The target is a bacterial NTP pyrophosphohydrolase, from a group that includes oxidative damage repair enzymes.

Target sequence: MSRREQVVLTNMCMITDGQQVLIQDRKSEKWPGVTFPGGHVEHGESIVSSVVREVKEETGLTVSNLELCGIQNWTDPIDHYRYLVFCYKTSHFSGSIQSSDEGEVFWIEREDLKNVQLADGFETMLEIFEQPQLTENFYWFEDGEWKVENK

Starting nanobody, numbered sequentially along the chain: AVQLQASGGGFVQPGGSLRLSCAASGFTVSSANMNWFRQAPGKEREFVSEIKSGDGRTYYADSVKGRFTISRDNSKNTVYLQMNSLRAEDTATYYCAKETSPVSGDWGYLYWGQGTQVTVSS

Folding the sequences together gives this model.
């Protein structure tokens, strides 16, 4: 079996300012809800650079001093591609907020995350950003159902 | 190879009903999130309905809630869209699509079938 596999590489960044966190409220009817800014890692692009680029495009902010929190990892059980989300956090940013076509971007209190509709699956993923000992949000497909574990 | 064959479109009067079918091969429909989308002339393709893998939870766009019902028949490996109380604005090409992501949020992983035309006109 080949050690090479098809992959989709993406990123996500939790940006904090004191007790506030920057969220994106997606405008999709199918996938409504709050996430953190993020996007695709382009072919040949540095993963860290892709986070800075995506955050700038989606929020107007320039981030630095990124800390890797962990990775979301799953494999499509039918088409066999691997999907990875590289999860970063930082409190170091500059610039002024500009929302994008992907959704409105704004600051909320971190404790208010429990009061908003989170995007599907984001609740377990959020633990990777919050708990330093958890570094993988892993999904696997078993008996017709997706299972999830944070490790 | 994954294949999705949508059918059941046609001409119908306002207030009428149609049932669309999406026959799948190359995978089991219960193992994927199955979707209906539609595209009217001059508009972008928009979400209509989804039935989730496994437990079969369903989701609907606000514009179709209460009028459309998505379902599946695992023995026939087929997904259905029952469309009732049709309106002129429901006129579109309807597409069946599969998604196998455990979480929502990325349109790039939908695999599309060929569309079937629905025309609602007096």
């Amino acid at each position: 079996m080949s050690r090479r596999e098809q992959v989709v590489l993406t990123n996500m960044c939790m940006i904090t300012d004191g007790q506030q966190v920057l969220i994106q409220d997606r405008k999709s009817e199918k996938w409504p809800g709050v996430t953190f800014p993020g996007g695709h890692v382009e072919h040949g692009e540095s993963i860290v650079s892709s986070v800075v680029r995506e955050v700038k495009e989606e929020t107007g902010l320039t981030v630095s001093n990124l800390e890797l929190c962990g990775i979301q990892n799953w494999t499509d059980p039918i088409d066999h591609y691997r999907y990875l989300v590289f999860c970063y956090k930082t409190s170091h940013f500059s610039g002024s907020i500009q929302s994008s076509d992907e959704g409105e971007v704004f600051w909320i209190e971190r404790e208010d995350l429990k009061n908003v509709q989170l995007a599907d699956g984001f609740e377990t993923m959020l633990e990777i950003f919050e708990q330093p000992q958890l570094t993988e949000n892993f999904y696997w497909f078993e008996d017709g159902e997706w299972k999830v574990e944070n490790k | 190879a994954v294949q999705l064959q949508a059918s059941g479109g046609g001409f119908v009067q306002p207030g009428g009903s149609l049932r669309l079918s999406c026959a799948a091969s190359g995978f089991t429909v219960s193992s994927a999130n199955m979707n209906w989308f539609r595209q009217a002339p001059g508009k972008e393709r928009e979400f209509v309905s989804e039935i989730k893998s496994g437990d079969g939870r369903t989701y609907y766009a606000d514009s179709v809630k209460g009028r459309f019902t998505i379902s599946r028949d695992n023995s026939k490996n087929t997904v259905y869209l029952q469309m009732n109380s049709l309106r002129a604005e429901d006129t579109a090409t309807y597409y069946c699509a599969k998604e196998t992501s455990p979480v929502s949020g990325d349109w790039g992983y939908l695999y599309w079938g060929q569309g079937t035309q629905v025309t609602v006109s007096s």

Every structure and binding outcome here is a computed prediction, and nothing has been measured.

What happens when the nanobody takes R57K in CDR2, with W107L and G108D in CDR3?

Result: Predicted affinity increases sharply, and this mutant becomes the current lead. None of the old residues had a steady partner. Now L107 lies against target W31 and D108 hydrogen-bonds to target H40, while K57 stays unengaged. The CDR3 pair probably matters most, though neither change is tested alone.

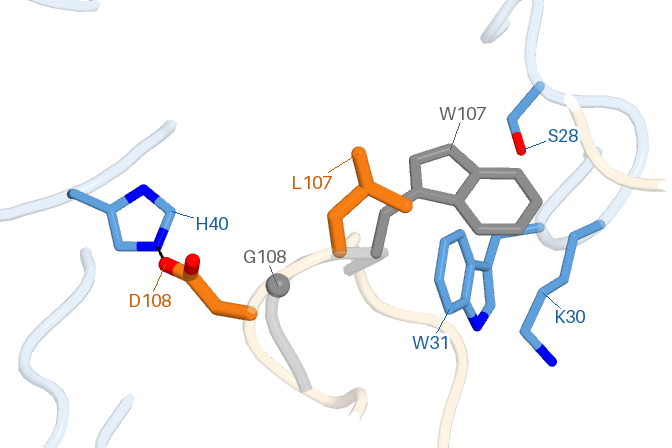
W107L and G108D near target W31 and H40, with old side chains in gray, new ones in orange and target residues in blue. Each close-up shows one of several predicted models, with close polar atoms joined by dashes; only those that persist from model to model count as bonds in the text.

How does the current lead respond to K52R in CDR2, plus S101M and G105L in CDR3?

Result: Predicted affinity decreases steeply. R52 gains a salt bridge to target D120, and M101 adds target W31 to the serine's contact with W74. But L105 only grazes W31, and the glycine's backbone hydrogen bond to target R26 is gone. Enlarging two nearby loop residues together may keep them from settling.

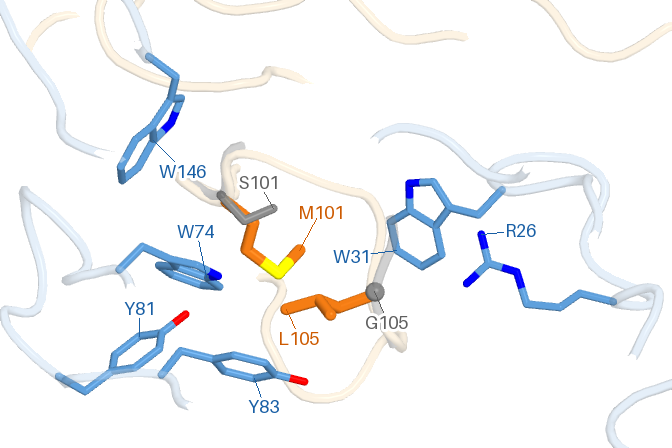
S101M and G105L among target R26, W31 and W74.

What about larger aromatics in CDR3, with P102Y and Y109W?

Result: There is a large decrease in predicted affinity, and the mutant cannot be placed reliably on the target. In the current lead, P102 nestles among target W74, Y139 and W146, while Y109 meets target W74 and Y83. Bigger rings may not fit, and removing proline may loosen the loop.

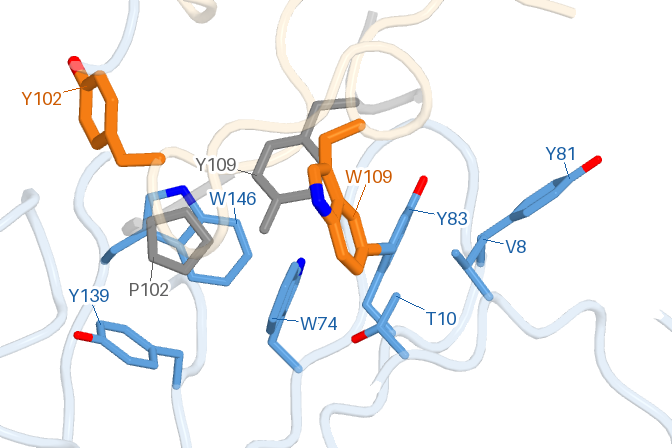
P102Y and Y109W with target W74, Y83, Y139 and W146.

What do F27I in CDR1 and P102L and G105M in CDR3 do together?

Result: Predicted affinity again decreases greatly, with no trustworthy model of the complex. The changes touch F27's contact with target I78, P102's aromatic pocket and G105's bond to target R26. Proline loss is shared with the previous mutant, making it a suspect.

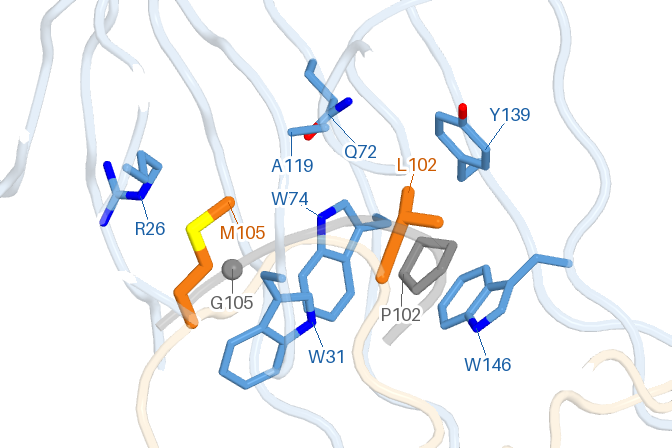
P102L and G105M near target R26, W74, Y139 and W146.

How does G105D fare alone?

Result: Predicted affinity decreases. The aspartate trades glycine's backbone bond for a salt bridge with target R26, and it leans on target W31. Elsewhere, binder K98 loses its salt bridge to target D76, and binder E99 its hydrogen bond to W31. The new charge pair apparently does not repay the disturbance.

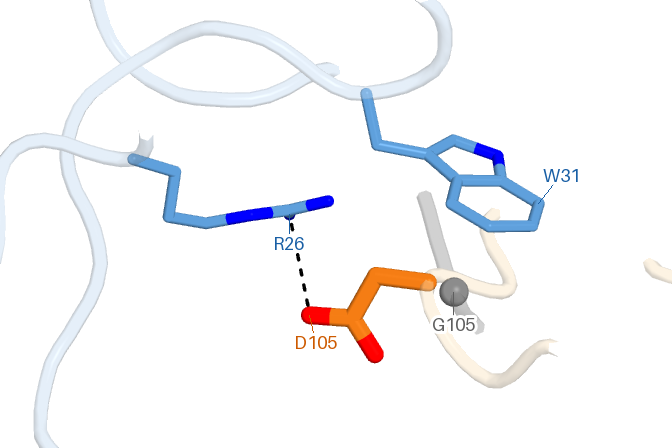
G105D beside target R26 and W31.

What if an acid replaces a CDR3 aromatic, as in Y109E?

Result: Predicted affinity is essentially unchanged, and the current lead stays. Glutamate gives up the tyrosine's contact with target W74 but remains against target Y83, adding a hydrogen bond to it. The ring seems dispensable in this setting.

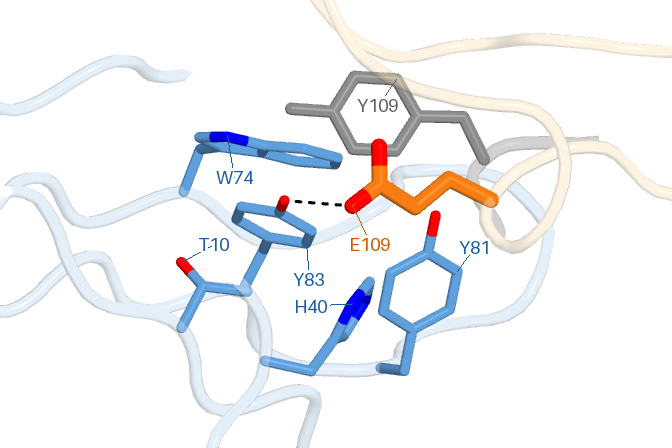
Y109E near target W74, Y81 and Y83.

What does D106M do in the middle of CDR3?

Result: It decreases predicted affinity substantially. D106 only skims target R26, W31, H40 and Y83, whereas methionine reaches target M12 and bonds through its backbone to Y83. Binder K98, E99 and S104 each lose an interaction, suggesting that accommodating methionine shifts the rest of the loop.

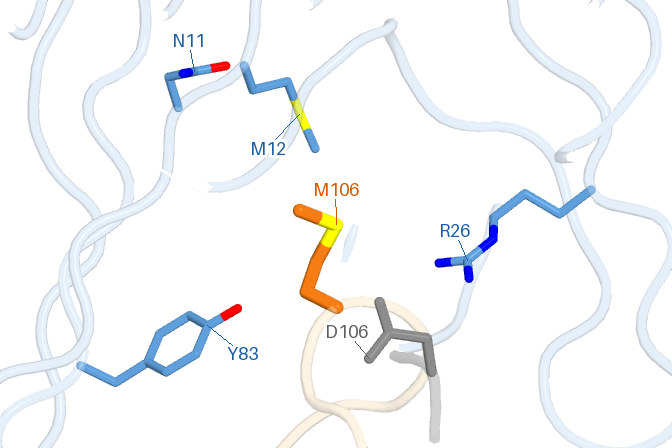
D106M near target M12, R26 and Y83, with the old binder laid onto the new pose.

How about S101I, S104Y and L110T, all in CDR3?

Result: Predicted affinity decreases heavily, and no dependable binding arrangement emerges. In the current lead, S101 touches target W74, L110 touches target W31, and S104 tucks against target W31, A119 and D120, pairing backbones with the last. The serines may occupy spaces too tight for bulky replacements.

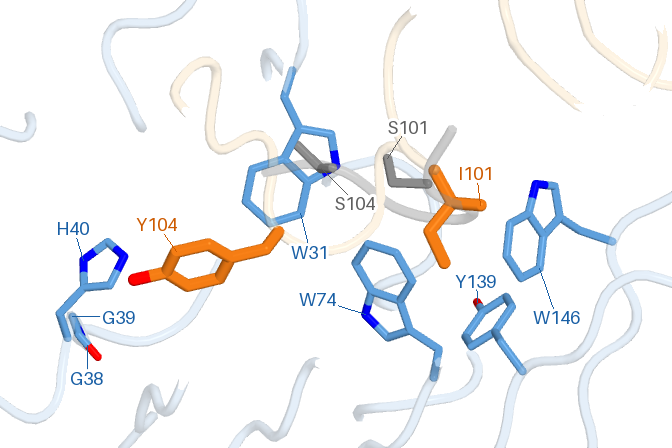
S101I and S104Y with target W31, H40 and W74.

What comes of pairing S31L in CDR1 with G105L in CDR3?

Result: Predicted affinity increases, and both changes join the current lead. Binder L31 rests on target F141, which serine hardly reached. L105 now sits against target W31, W74 and Y83, an aromatic surface suited to a nonpolar side chain. The same leucine made little contact alongside K52R and S101M, so its fit appears to depend on its companions.

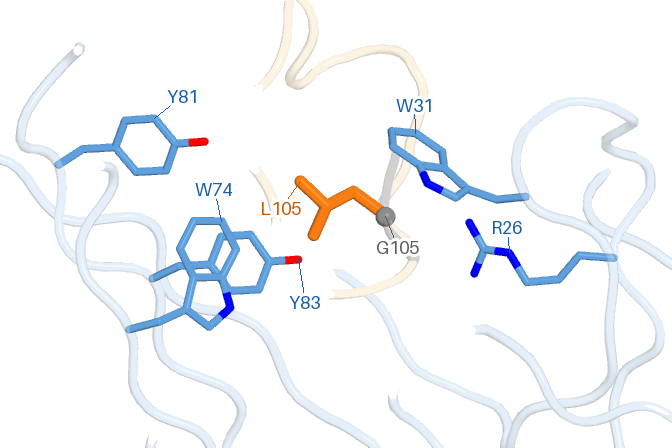
G105L among target W31, W74 and Y83.

Where do the CDR3 changes E99H, P102Y and L105Q take this design?

Result: Predicted affinity decreases sharply, leaving the bound position uncertain. The mutant removes the acid that pairs with target K30, replaces the proline in the aromatic pocket and makes position 105 polar. Any of these could contribute.

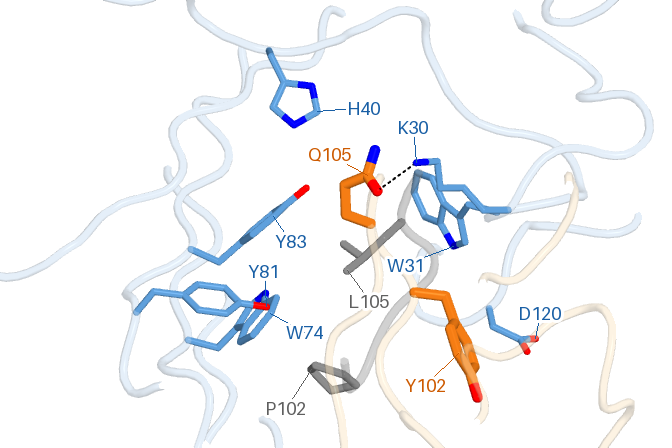
P102Y and L105Q near target W31, W74 and Y83.

What is the effect of adding a positive charge to CDR3 with L107R?

Result: A decrease in predicted affinity follows. Leucine lay against target W31, while arginine extends to target T10, G38 and G39 and hydrogen-bonds to the G38 backbone. Binder E99, V103 and S104 give up interactions with target W31, W74 and D120, respectively. Those losses, or tucking away a charge without an acidic partner, may outweigh the gains.

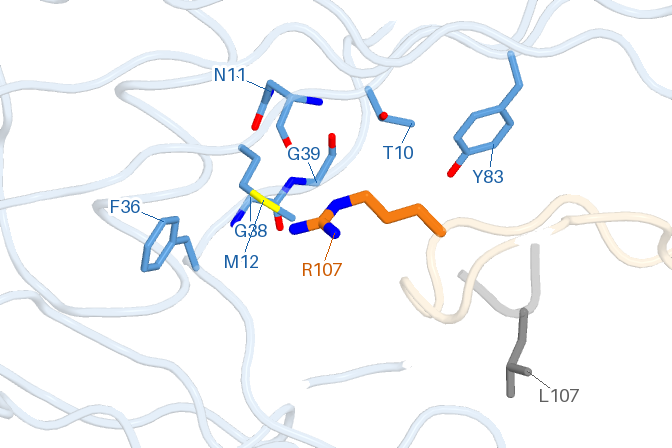
L107R near target T10, G38 and G39, with the old binder superimposed on the new pose.

What if F27W in CDR1 accompanies K98N and V103E in CDR3?

Result: Predicted affinity decreases by a wide margin. W27 extends its contact from target I78 to P77 and F141, but N98 loses the lysine's salt bridge to target D79. E103 hydrogen-bonds to target Q72 and Y139 while dropping valine's contact with W74. A charge may be costly in that partly aromatic site.

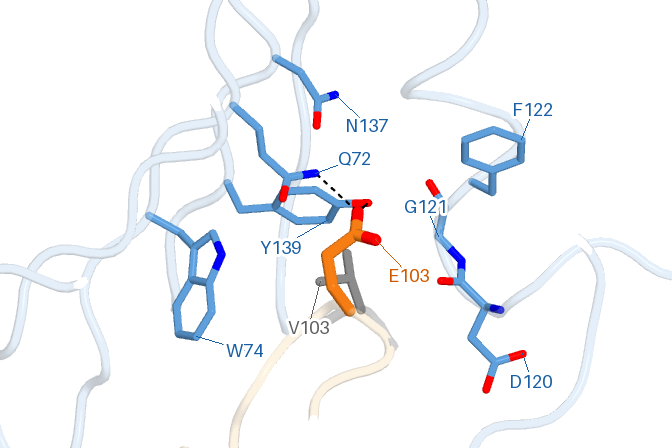
V103E among target Q72, W74, G121 and Y139.

How does L31F in CDR1 compare?

Result: Predicted affinity increases, making this mutant the current lead. Phenylalanine keeps leucine's contact with target F141 and also reaches target G144, plausibly because a broad ring covers the patch better. Elsewhere, binder K52 gains a salt bridge to target D120, and binder L107 leaves target W31.

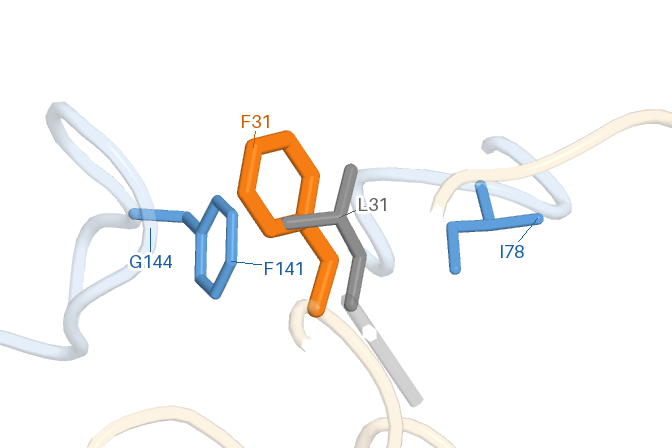
L31F beside target I78, F141 and G144.

What happens with T100F, P102V and D106H in CDR3?

Result: The mutant shows a large decrease in predicted affinity. F100 spreads across more of the target but lacks threonine's hydrogen bonds to target D76 and W146. H106 loses the salt bridge that D106 now makes with target R26. Since V102 keeps proline's aromatic neighbours, the polar losses or a looser loop may be responsible.

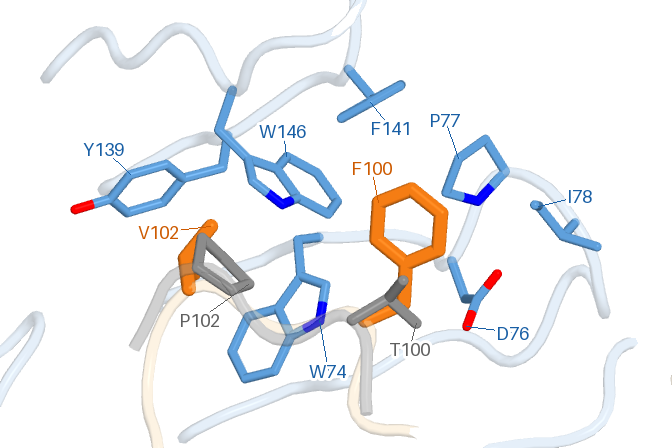
T100F and P102V with target W74, D76, F141 and W146.

How do K98R, E99D and Y109R play out in the same loop?

Result: They decrease predicted affinity. R98 and D99 preserve the salt bridges to target D79 and K30, but the shorter acid no longer touches target W31. R109 exchanges tyrosine's contacts with target V8, H40 and Y83 for a hold on Y81. Reach and shape may matter as well as charge.

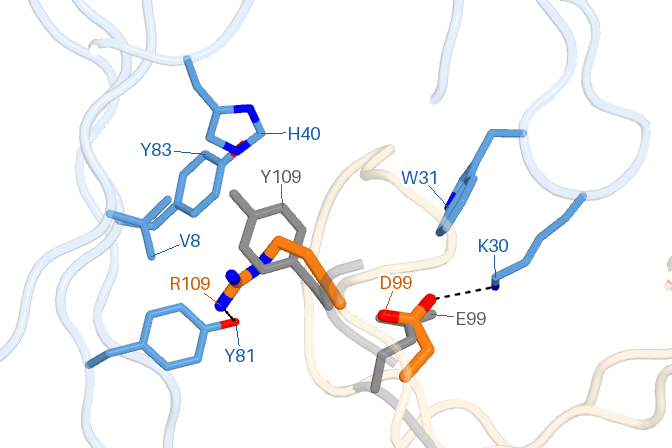
E99D and Y109R near target K30, W31, H40 and Y81.

What does a proline do in CDR3, through D106P?

Result: Predicted affinity decreases. Proline cannot keep the salt bridge to target R26 and only brushes target W31. Binder T100 also loses its hydrogen bond to target D76. Both the missing charge and a constrained backbone are plausible causes.

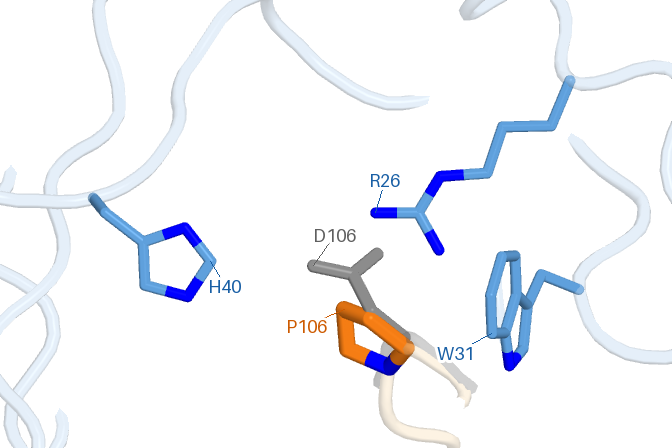
D106P beside target R26, W31 and H40.

What about K52I in CDR2, together with T100S and Y109R in CDR3?

Result: Predicted affinity decreases strongly. I52 loses the salt bridge to target D120, and R109 finds no stable partner. S100 retains threonine's hydrogen bonds but, lacking its methyl group, no longer touches target I78. The costs cannot be separated here.

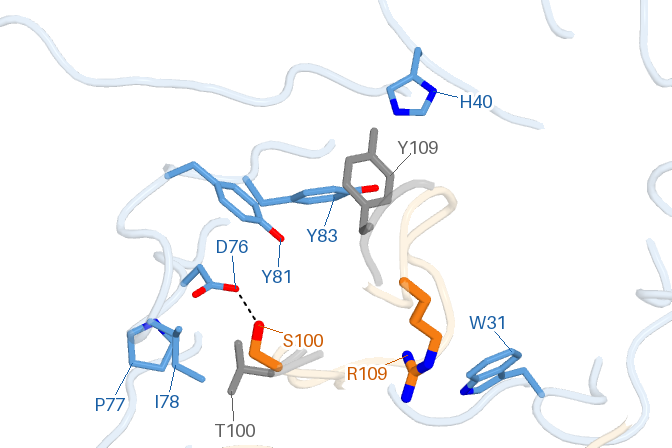
T100S and Y109R with target H40, D76, I78 and Y83.

How do F31S in CDR1 and L105Y in CDR3 fare as a pair?

Result: A steep decrease in predicted affinity follows. Serine gives up the ring's contact with target F141. Y105 leaves target W74 and Y83 and lies against R26, W31, T35 and A119 instead. Its new contacts seem not to compensate for leaving these aromatic patches.

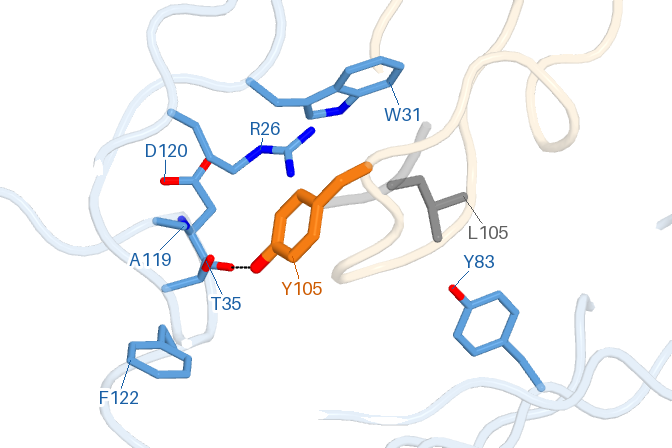
L105Y among target R26, W31, Y83 and A119.

The best design overall carries S31F, R57K, G105L, W107L and G108D. Its predicted affinity is far higher than the starting nanobody's, and its interface is modelled with confidence.

Final sequence: AVQLQASGGGFVQPGGSLRLSCAASGFTVSFANMNWFRQAPGKEREFVSEIKSGDGKTYYADSVKGRFTISRDNSKNTVYLQMNSLRAEDTATYYCAKETSPVSLDLDYLYWGQGTQVTVSS

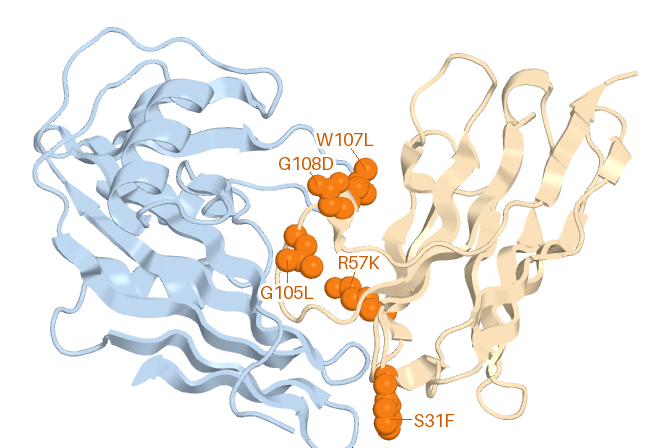
The whole final complex, with the target in pale blue, the binder in pale orange and side chains that differ from the start as orange spheres.

For this target, the predictions favor a CDR3 that lays modest nonpolar side chains against aromatic ones. Binder P102 sits among target W74, Y139 and W146, V103 against W74 and Y139, and L105 against W31, W74 and Y83, with small serines at 101 and 104. In CDR1, F27 covers target I78 and F31 covers target F141. That last ring is the only gain traced to a single change. Binder L107 and D108 belong to the favored combination, though neither keeps a steady contact in the final model.

Around this core, the predictions favor matched polar partners: binder E50 and E99 for target K30, K52 for D120, K98 for D79, D106 for R26, and T100's hydroxyl for D76. Binder position 109 looks more flexible, accepting glutamate in one setting, although both mutants with arginine there fare worse.

The predictions disfavor methionine or proline at binder position 106, aspartate at 105 and arginine at 107. Every mutant that replaces P102 or enlarges S101 or S104 also has much lower predicted affinity, though always alongside other changes. Above all, they argue against buying a new contact at the expense of those the loop already makes.